# Side-chain changes in a minibinder against a DNA repair methyltransferase

The starting design was a 66-residue helical minibinder that lay with its first and second helices against methylated-DNA--protein-cysteine methyltransferase from Halodesulfurarchaeum formicicum. All structures and binding outcomes here were predicted by computer, and none was measured in an experiment.

Target sequence: MPGAGIYARKVASLDRFVQIGVANRRVISLSVPETPDPSAKADHEILDWIEGYLDGEYTDVTEIDVGLTVPTDQRAVLERVREIPYGEQFPLDRLVAHTPGLDPAEEADLETARTALAENPVPILIPDHRVTDSDGNAPPAIRRTLRRIEGLD

Starting binder: GEEEEEEEEIERENLKKLIKIVILREIRRGISIEELEEFMEFFKDEDPNSEKEFKEFLEEEKKERR

The predicted pose of the binder on its target:
Amino acid sequence: MPGAGIYARKVASLDRFVQIGVANRRVISLSVPETPDPSAKADHEILDWIEGYLDGEYTDVTEIDVGLTVPTDQRAVLERVREIPYGEQFPLDRLVAHTPGLDPAEEADLETARTALAENPVPILIPDHRVTDSDGNAPPAIRRTLRRIEGLD
Amino acid sequence: GEEEEEEEEIERENLKKLIKIVILREIRRGISIEELEEFMEFFKDEDPNSEKEFKEFLEEEKKERR
């Protein structure tokens, strides 16, 4: 398996590149830029997986390991998001209610969750598009596409 | 050969870019220096120089944050 680094591939169904940062066999960043980093390498099996997901072949994001590089309370939120099944959705307050250590009655905890989703370092594989009342961290057109693929709109 | 050396240089620059992306992203989000040091685990077994590169970028970013 290729080592650590930045990989990117143009994905026709998104009309964008999917760019991933990989270290220790885990995805630690994902973005969907119009133009990839010039140093990005082209081939990675995780990019194959992502194309399969976009085609409806794969549904379980937990098949791909992610490495979370966010503050501890935001990490708890994003780990809970990964537990939302394909084709299902949670409103923000319910997401917080299911996150250990957070309380949906506390405005600060709701804000922690909003920040975690807005600054999600690995969209798609941490499927913030499955959380309602939040924009997530992918471009709006990409979020709409992900939701349409999963039958959420 | 010469192609292999060029490929190693490209791979090293690619890894440095990834380290920089991670450090800059998390500093912008307000993560502490102590929390950033735990991220070193993602890099230290990939390349013998990863820990050195990480620490050097971190020190440069501390100076720029003032």

On the binder's first helix, Leu18 packed against target Gly5, Ile6, Gly21 and Ile28, while Lys17 and Arg29 formed salt bridges with target Asp37 and Glu119, respectively. The second helix laid Phe39, Phe42 and Phe43 across the surface around target Ile28 and Thr69. Each variant was built on the best design so far, called the reference, and compared with it. Changes always refer to the binder.

## The surface around target Thr69

The change p.Glu38Trp left the binder with about the same predicted affinity. On the second helix, Glu38 had formed a salt bridge with target Arg75, whereas tryptophan packed on target Thr69. Binder Arg25 and Phe42 lost contacts with that threonine, so gains and losses may have cancelled. The reference stayed.

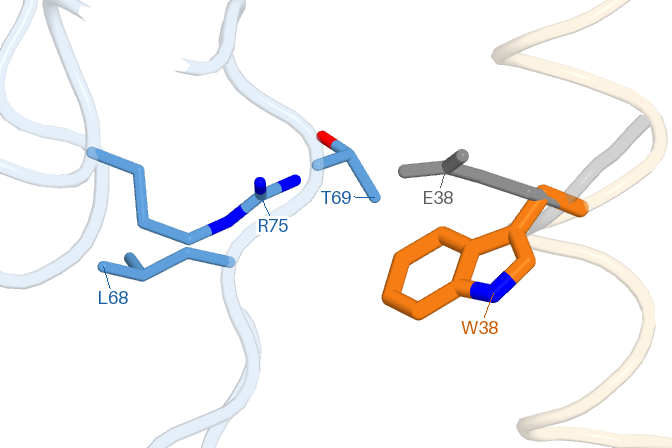
The change p.Glu38Trp near target Thr69 and Arg75, with the old side chain gray, the new one orange and target residues blue. Each close-up shows one of several predicted models, with close polar atoms joined by dashes; only those that persist from model to model count as bonds in the text.

A variant carrying p.Glu26Arg, p.Glu41Ser and p.Glu46Asp underperformed the reference in predicted binding and was dropped. Glu26 had hydrogen-bonded to target Thr69, Glu46 had reached the backbone of target Ala4 and Asn24, and Glu41 had no stable partner. The variant could not be placed reliably, so disruption of those hydrogen bonds was only a plausible cause.

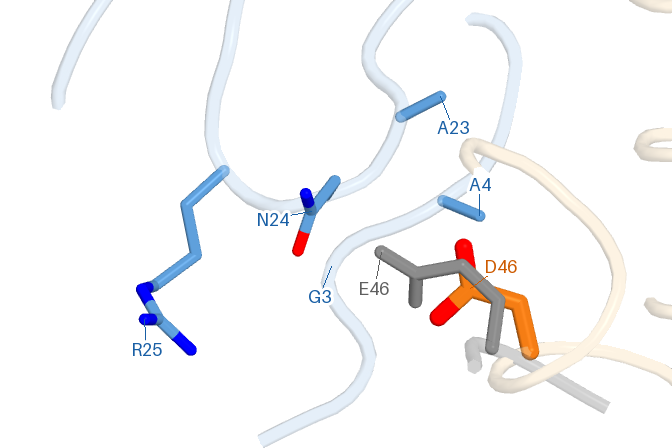
The change p.Glu46Asp beside target Ala4, Ala23 and Asn24.

With p.Arg29Leu and p.Phe39Asn, predicted binding improved, and this variant became the reference. At the end of the first helix, leucine gave up the salt bridge to target Glu119 but packed on that residue, Val70 and Pro71, a largely nonpolar patch likely to suit it. Binder Arg28 took over the salt bridge. Asn39 kept the contact with target Thr69, while binder Glu38 lost its pairing with target Arg75. Neither change was tested alone.

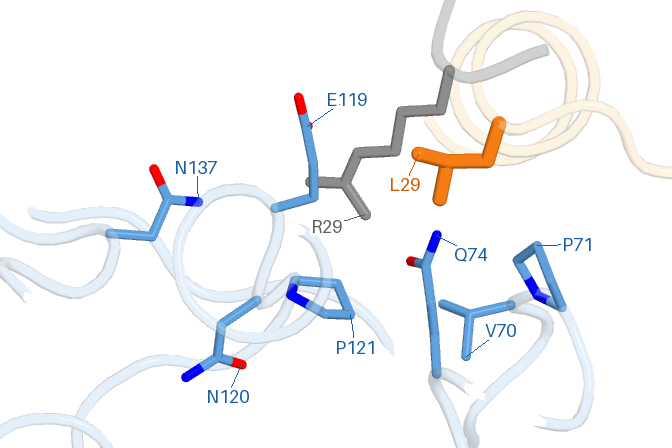
The change p.Arg29Leu among target Val70, Pro71 and Glu119.

## The first helix and the following loop

Together, p.Leu18Gln, p.Ile31Asn and p.Asp45Tyr left a far weaker predicted binder, which was discarded. Leu18 had covered the patch around target Ile6 and Ile28, loop residue Ile31 had rested on target Thr69, Val70 and Pro71, and Asp45 had no lasting contact. No dependable pose emerged, perhaps because polar amides are costly to bury where hydrocarbon side chains had sat.

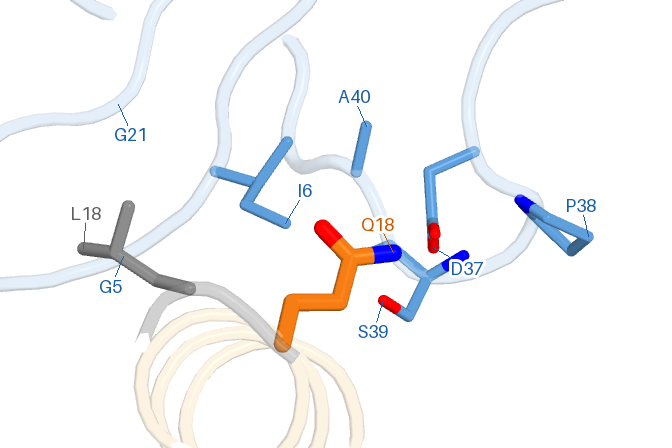
The change p.Leu18Gln near target Gly5, Ile6 and Gly21, with the variant laid onto the earlier design's pose.

The binder bearing p.Lys17His, p.Leu18His and p.Leu29Lys fell far short of the reference in predicted binding and was rejected. Its position on the target was uncertain. Histidine, mostly uncharged, would be a poor replacement for Lys17 opposite target Asp37, and both leucines had given way to polar residues. Any of these could have contributed.

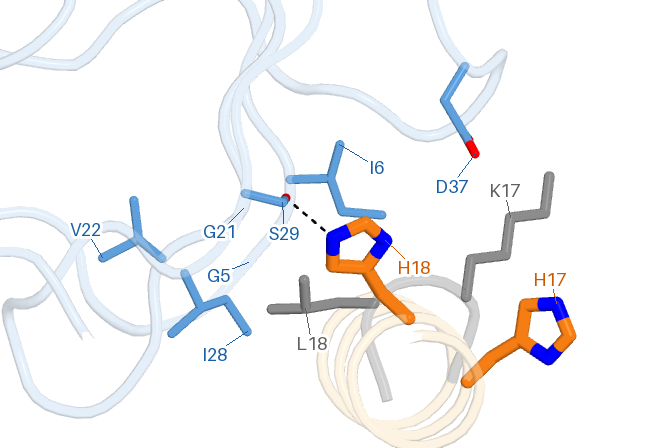
The changes p.Leu18His and p.Lys17His near target Ile6, Ile28 and Asp37.

For p.Glu6Arg, p.Glu26Asn, p.Ile31Ala and p.Leu36Ile, the computed result was better binding, and all were carried forward. Asn26 hydrogen-bonded to the backbone of target Thr69, replacing the glutamate's hydrogen bond and packing on that residue. Ala31 only grazed target Pro71, and positions 6 and 36 had no persistent contact. Elsewhere, binder Glu11 paired with target Lys41, and binder Lys17 gained target Ile6 and Ser39, although binder Asn14 and Val22 lost contacts. A slightly reseated first helix might explain the gain.

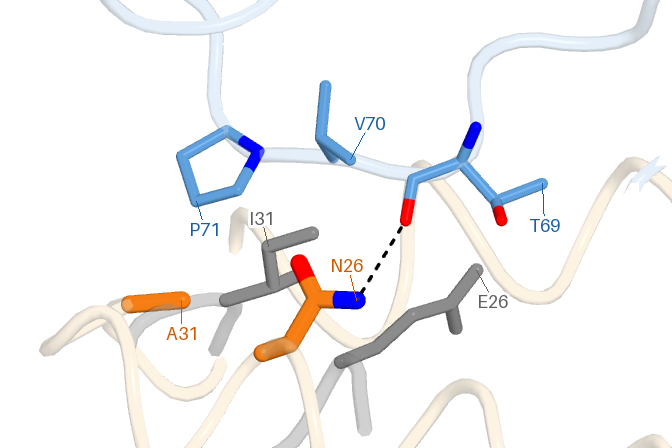
The changes p.Glu26Asn and p.Ile31Ala beside target Thr69, Val70 and Pro71.

The pair p.Arg28Tyr and p.Leu29His made the predicted affinity much weaker and was not kept. Tyr28 lost the arginine's packing and salt bridge with target Glu119. His29 still touched that glutamate but no longer reached target Val70, Pro71 or Gln74. Losing charge pairing and nonpolar packing together probably loosened this end of the helix.

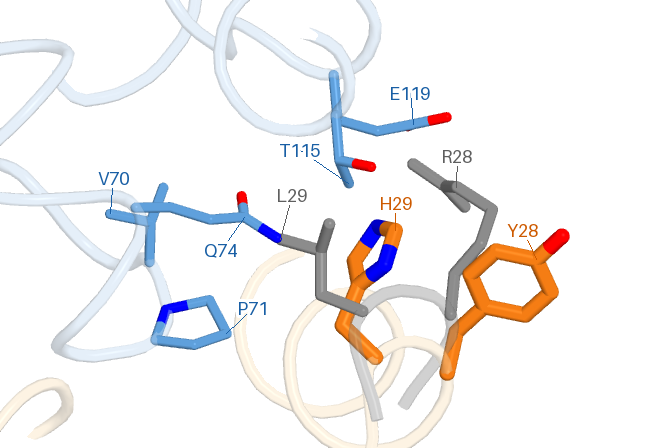
The changes p.Leu29His and p.Arg28Tyr near target Val70, Pro71 and Glu119.

A variant with p.Leu18Asn and p.Arg25Glu was predicted to bind far worse than the reference, which was retained. No trustworthy pose was found. Asparagine put a small polar group where leucine had met target Ile6 and Ile28, while glutamate shortened and reversed the charge of a side chain that had packed on target Pro121. Their effects could not be separated.

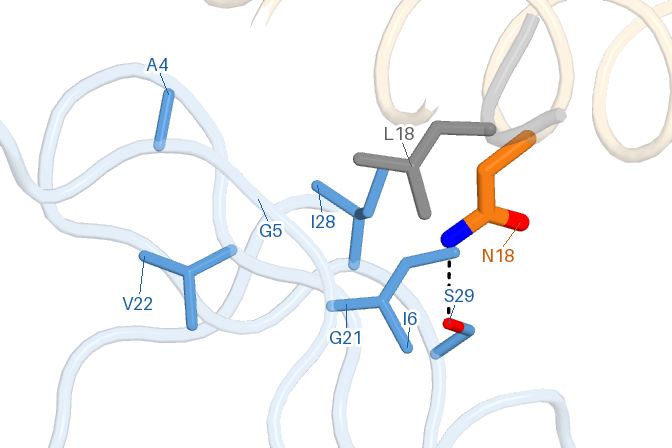
The change p.Leu18Asn near target Gly5, Ile6, Gly21 and Ile28.

## The rim and the central patch

With p.Asn49Gly, predicted binding held roughly steady, and the reference stayed. Neither residue at this third-helix position engaged the target consistently. Binder Ala31 settled against target Pro71 without evident benefit.

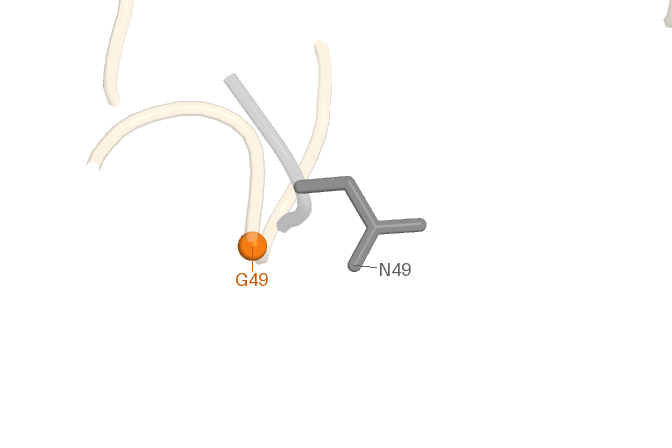
The change p.Asn49Gly, with no target residue close enough to be drawn.

The combination p.Glu11Gln, p.Glu13Gln, p.Arg28Ala and p.Ala31Ile left a much poorer predicted binder and was set aside. Gln11 exchanged the salt bridge with target Lys41 for hydrogen bonds to that lysine and the backbone of target Ala4. Position 13 remained unengaged, and Ile31 packed on target Val70 and Pro71. Ala28 lost target Glu119 entirely, making it a likely culprit, since the tyrosine variant had shared that loss.

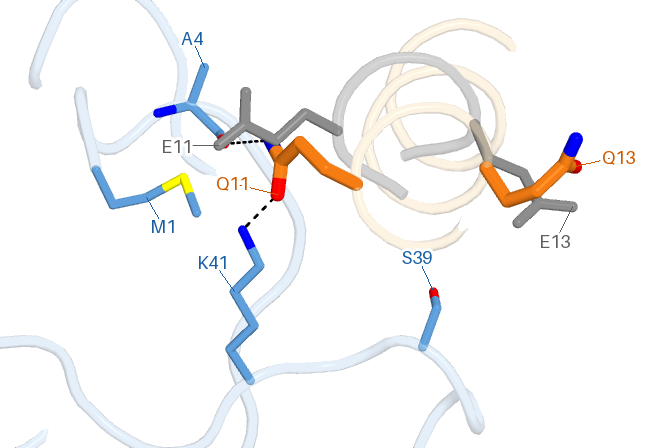
The changes p.Glu11Gln and p.Glu13Gln, with target Ala4, Ser39 and Lys41.

Carrying p.Phe42Met alone, the binder trailed the reference in predicted affinity, so phenylalanine stayed. Methionine preserved packing on target Ala23, Ile28 and Thr69 but lost target Asn24 and Gly67. New contacts from binder Asn14 and Glu35 did not compensate. The broad, rigid ring apparently covered this surface better than a flexible chain.

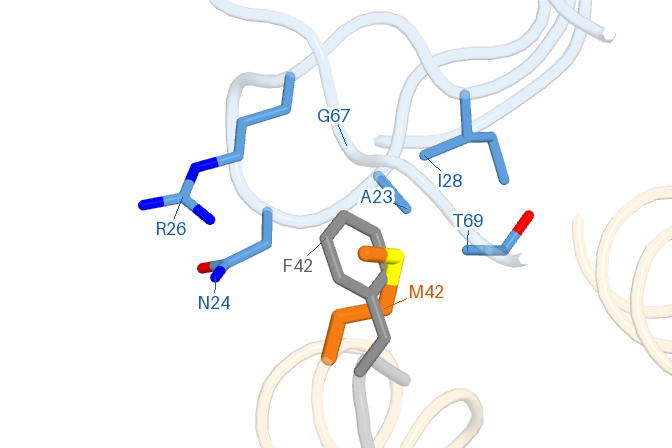
The change p.Phe42Met among target Ala23, Asn24, Ile28, Gly67 and Thr69.

Under p.Glu13Arg, p.Asn14Asp, p.Leu18Phe and p.Glu35Asp, predicted binding worsened sharply, and the reference stood. Phe18 kept the leucine's partners and added target Ala23, Asp35 hydrogen-bonded to target Thr72, and Arg13 found no partner. However, Asp14 lost packing on target Ile6 and hydrogen bonds to target Ser39, while binder Glu11, Lys17 and Leu29 also lost contacts. The new charge at 14 or the bulk at 18 may have displaced the first helix.

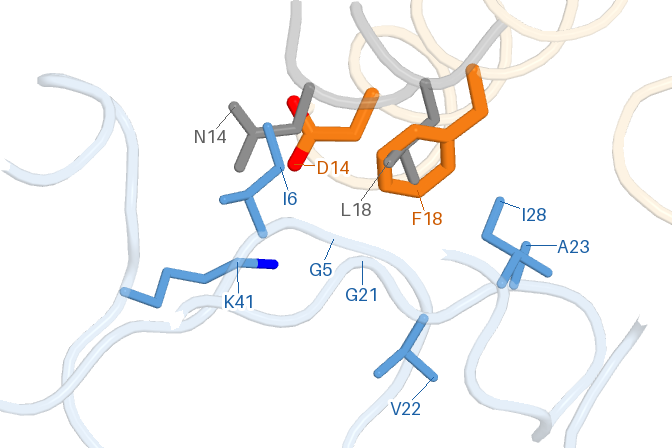
The changes p.Leu18Phe and p.Asn14Asp near target Gly5, Ile6, Ala23 and Ile28.

## Outer positions along the helices

The set p.Glu2Gly, p.Glu11Lys and p.Pro48Glu yielded a stronger predicted binder, which became the reference. Lys11 surrendered the salt bridge with target Lys41 and merely brushed target Ala4. Position 2, at the binder's tip, and position 48, in a loop, had no stable contacts before or after. The contacts did not explain the gain.

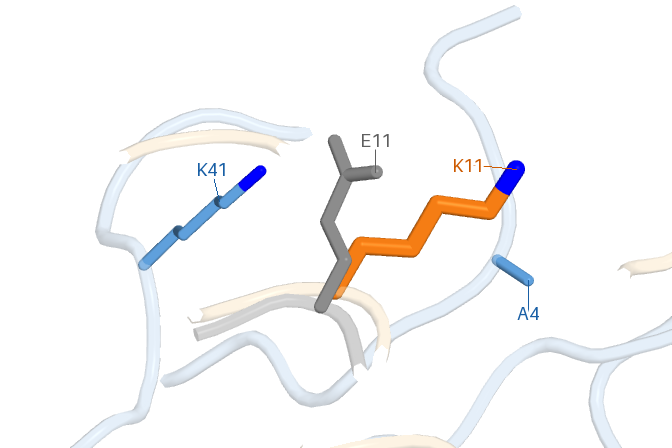
The change p.Glu11Lys near target Ala4 and Lys41.

The variant carrying p.Glu38Asp surpassed the reference in predicted binding and replaced it. By then Glu38 only skimmed target Arg75, and the shorter aspartate had no regular target contact. Binder Phe42 gained packing on target Asn24, hinting at a subtly better seat for the second helix, though the cause remained unclear.

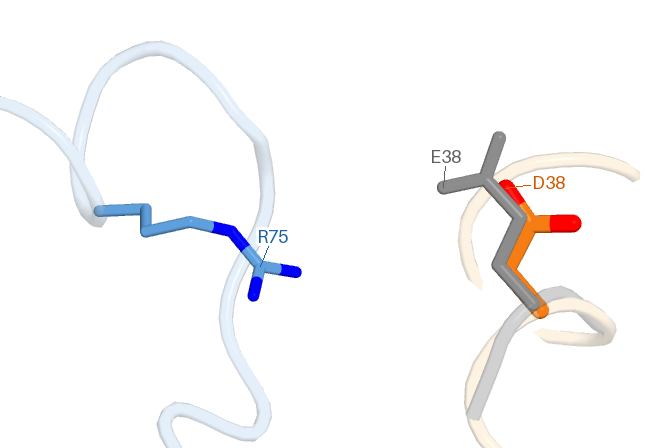
The change p.Glu38Asp near target Arg75.

With p.Ile21Glu and p.Glu41Arg, computed binding declined, and neither was kept. Position 21 made only a glancing contact with target Ser29 either way. Glu41 had just reached target Asn24, whereas Arg41 lay near target Arg75, where like charges may have repelled. Binder Leu29 also lost target Val70, although binder Glu35 gained contacts with target Pro71 and Thr72.

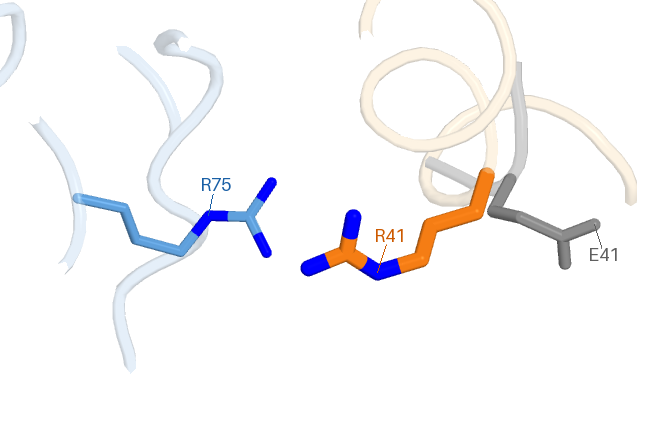
The change p.Glu41Arg near target Arg75.

The changes p.Ser50Val, p.Phe57Glu and p.Lys63Arg left an about equally good predicted binder, so the reference remained. All lay on the third helix without sustained target contact. Elsewhere, binder Leu29, Phe42 and Glu46 gained packing while Phe42 lost target Asn24, with little net effect.

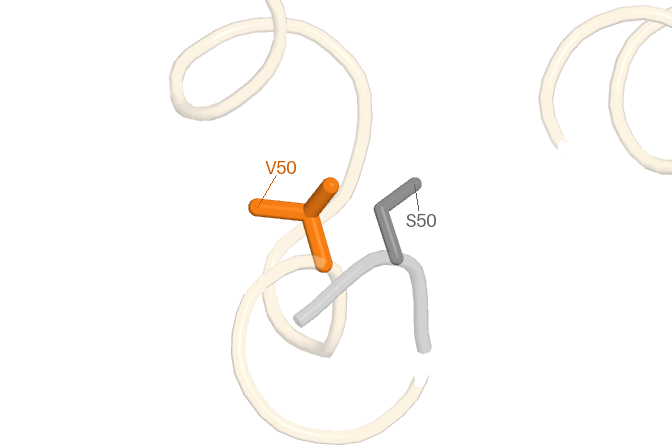
The change p.Ser50Val, with no target residue near enough to be drawn.

## The interface as a whole

The best design was the variant that introduced p.Glu38Asp. It also inherited p.Glu2Gly, p.Glu6Arg, p.Glu11Lys, p.Glu26Asn, p.Arg29Leu, p.Ile31Ala, p.Leu36Ile, p.Phe39Asn and p.Pro48Glu. It was predicted to bind far better than the start, through a confidently modelled interface.

Final binder: GGEEEREEEIKRENLKKLIKIVILRNIRLGASIEEIEDNMEFFKDEDENSEKEFKEFLEEEKKERR

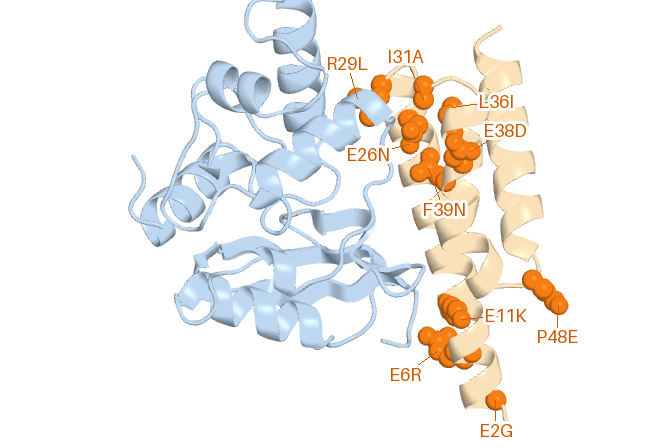
The whole final complex, with the target pale blue, the binder pale orange and side chains that differ from the start as orange spheres.

The predictions favored a nonpolar center, with binder Leu18 against target Ile6, Gly21 and Ile28, and the rings of binder Phe42 and Phe43 around target Ile28. They also favored Leu29 on target Val70 and Pro71. Positive side chains at binder positions 17 and 28 met target Asp37 and Glu119. Polar residues supplied hydrogen bonds, from binder Asn14 to target Ser39, binder Arg25 and Asn26 to target Thr69, and binder Glu46 to target Asn24. At the rim, the shorter aspartate was preferred at 38.

The predictions argued against methionine at 42 and, less directly because the changes came in groups, against polar or aromatic replacements for Leu18, histidine or lysine at 29, aspartate at 14, removal of Arg28 and a positive charge near target Arg75. They favored keeping the nonpolar center and its flanking salt bridges intact, while the tested third-helix changes made little difference.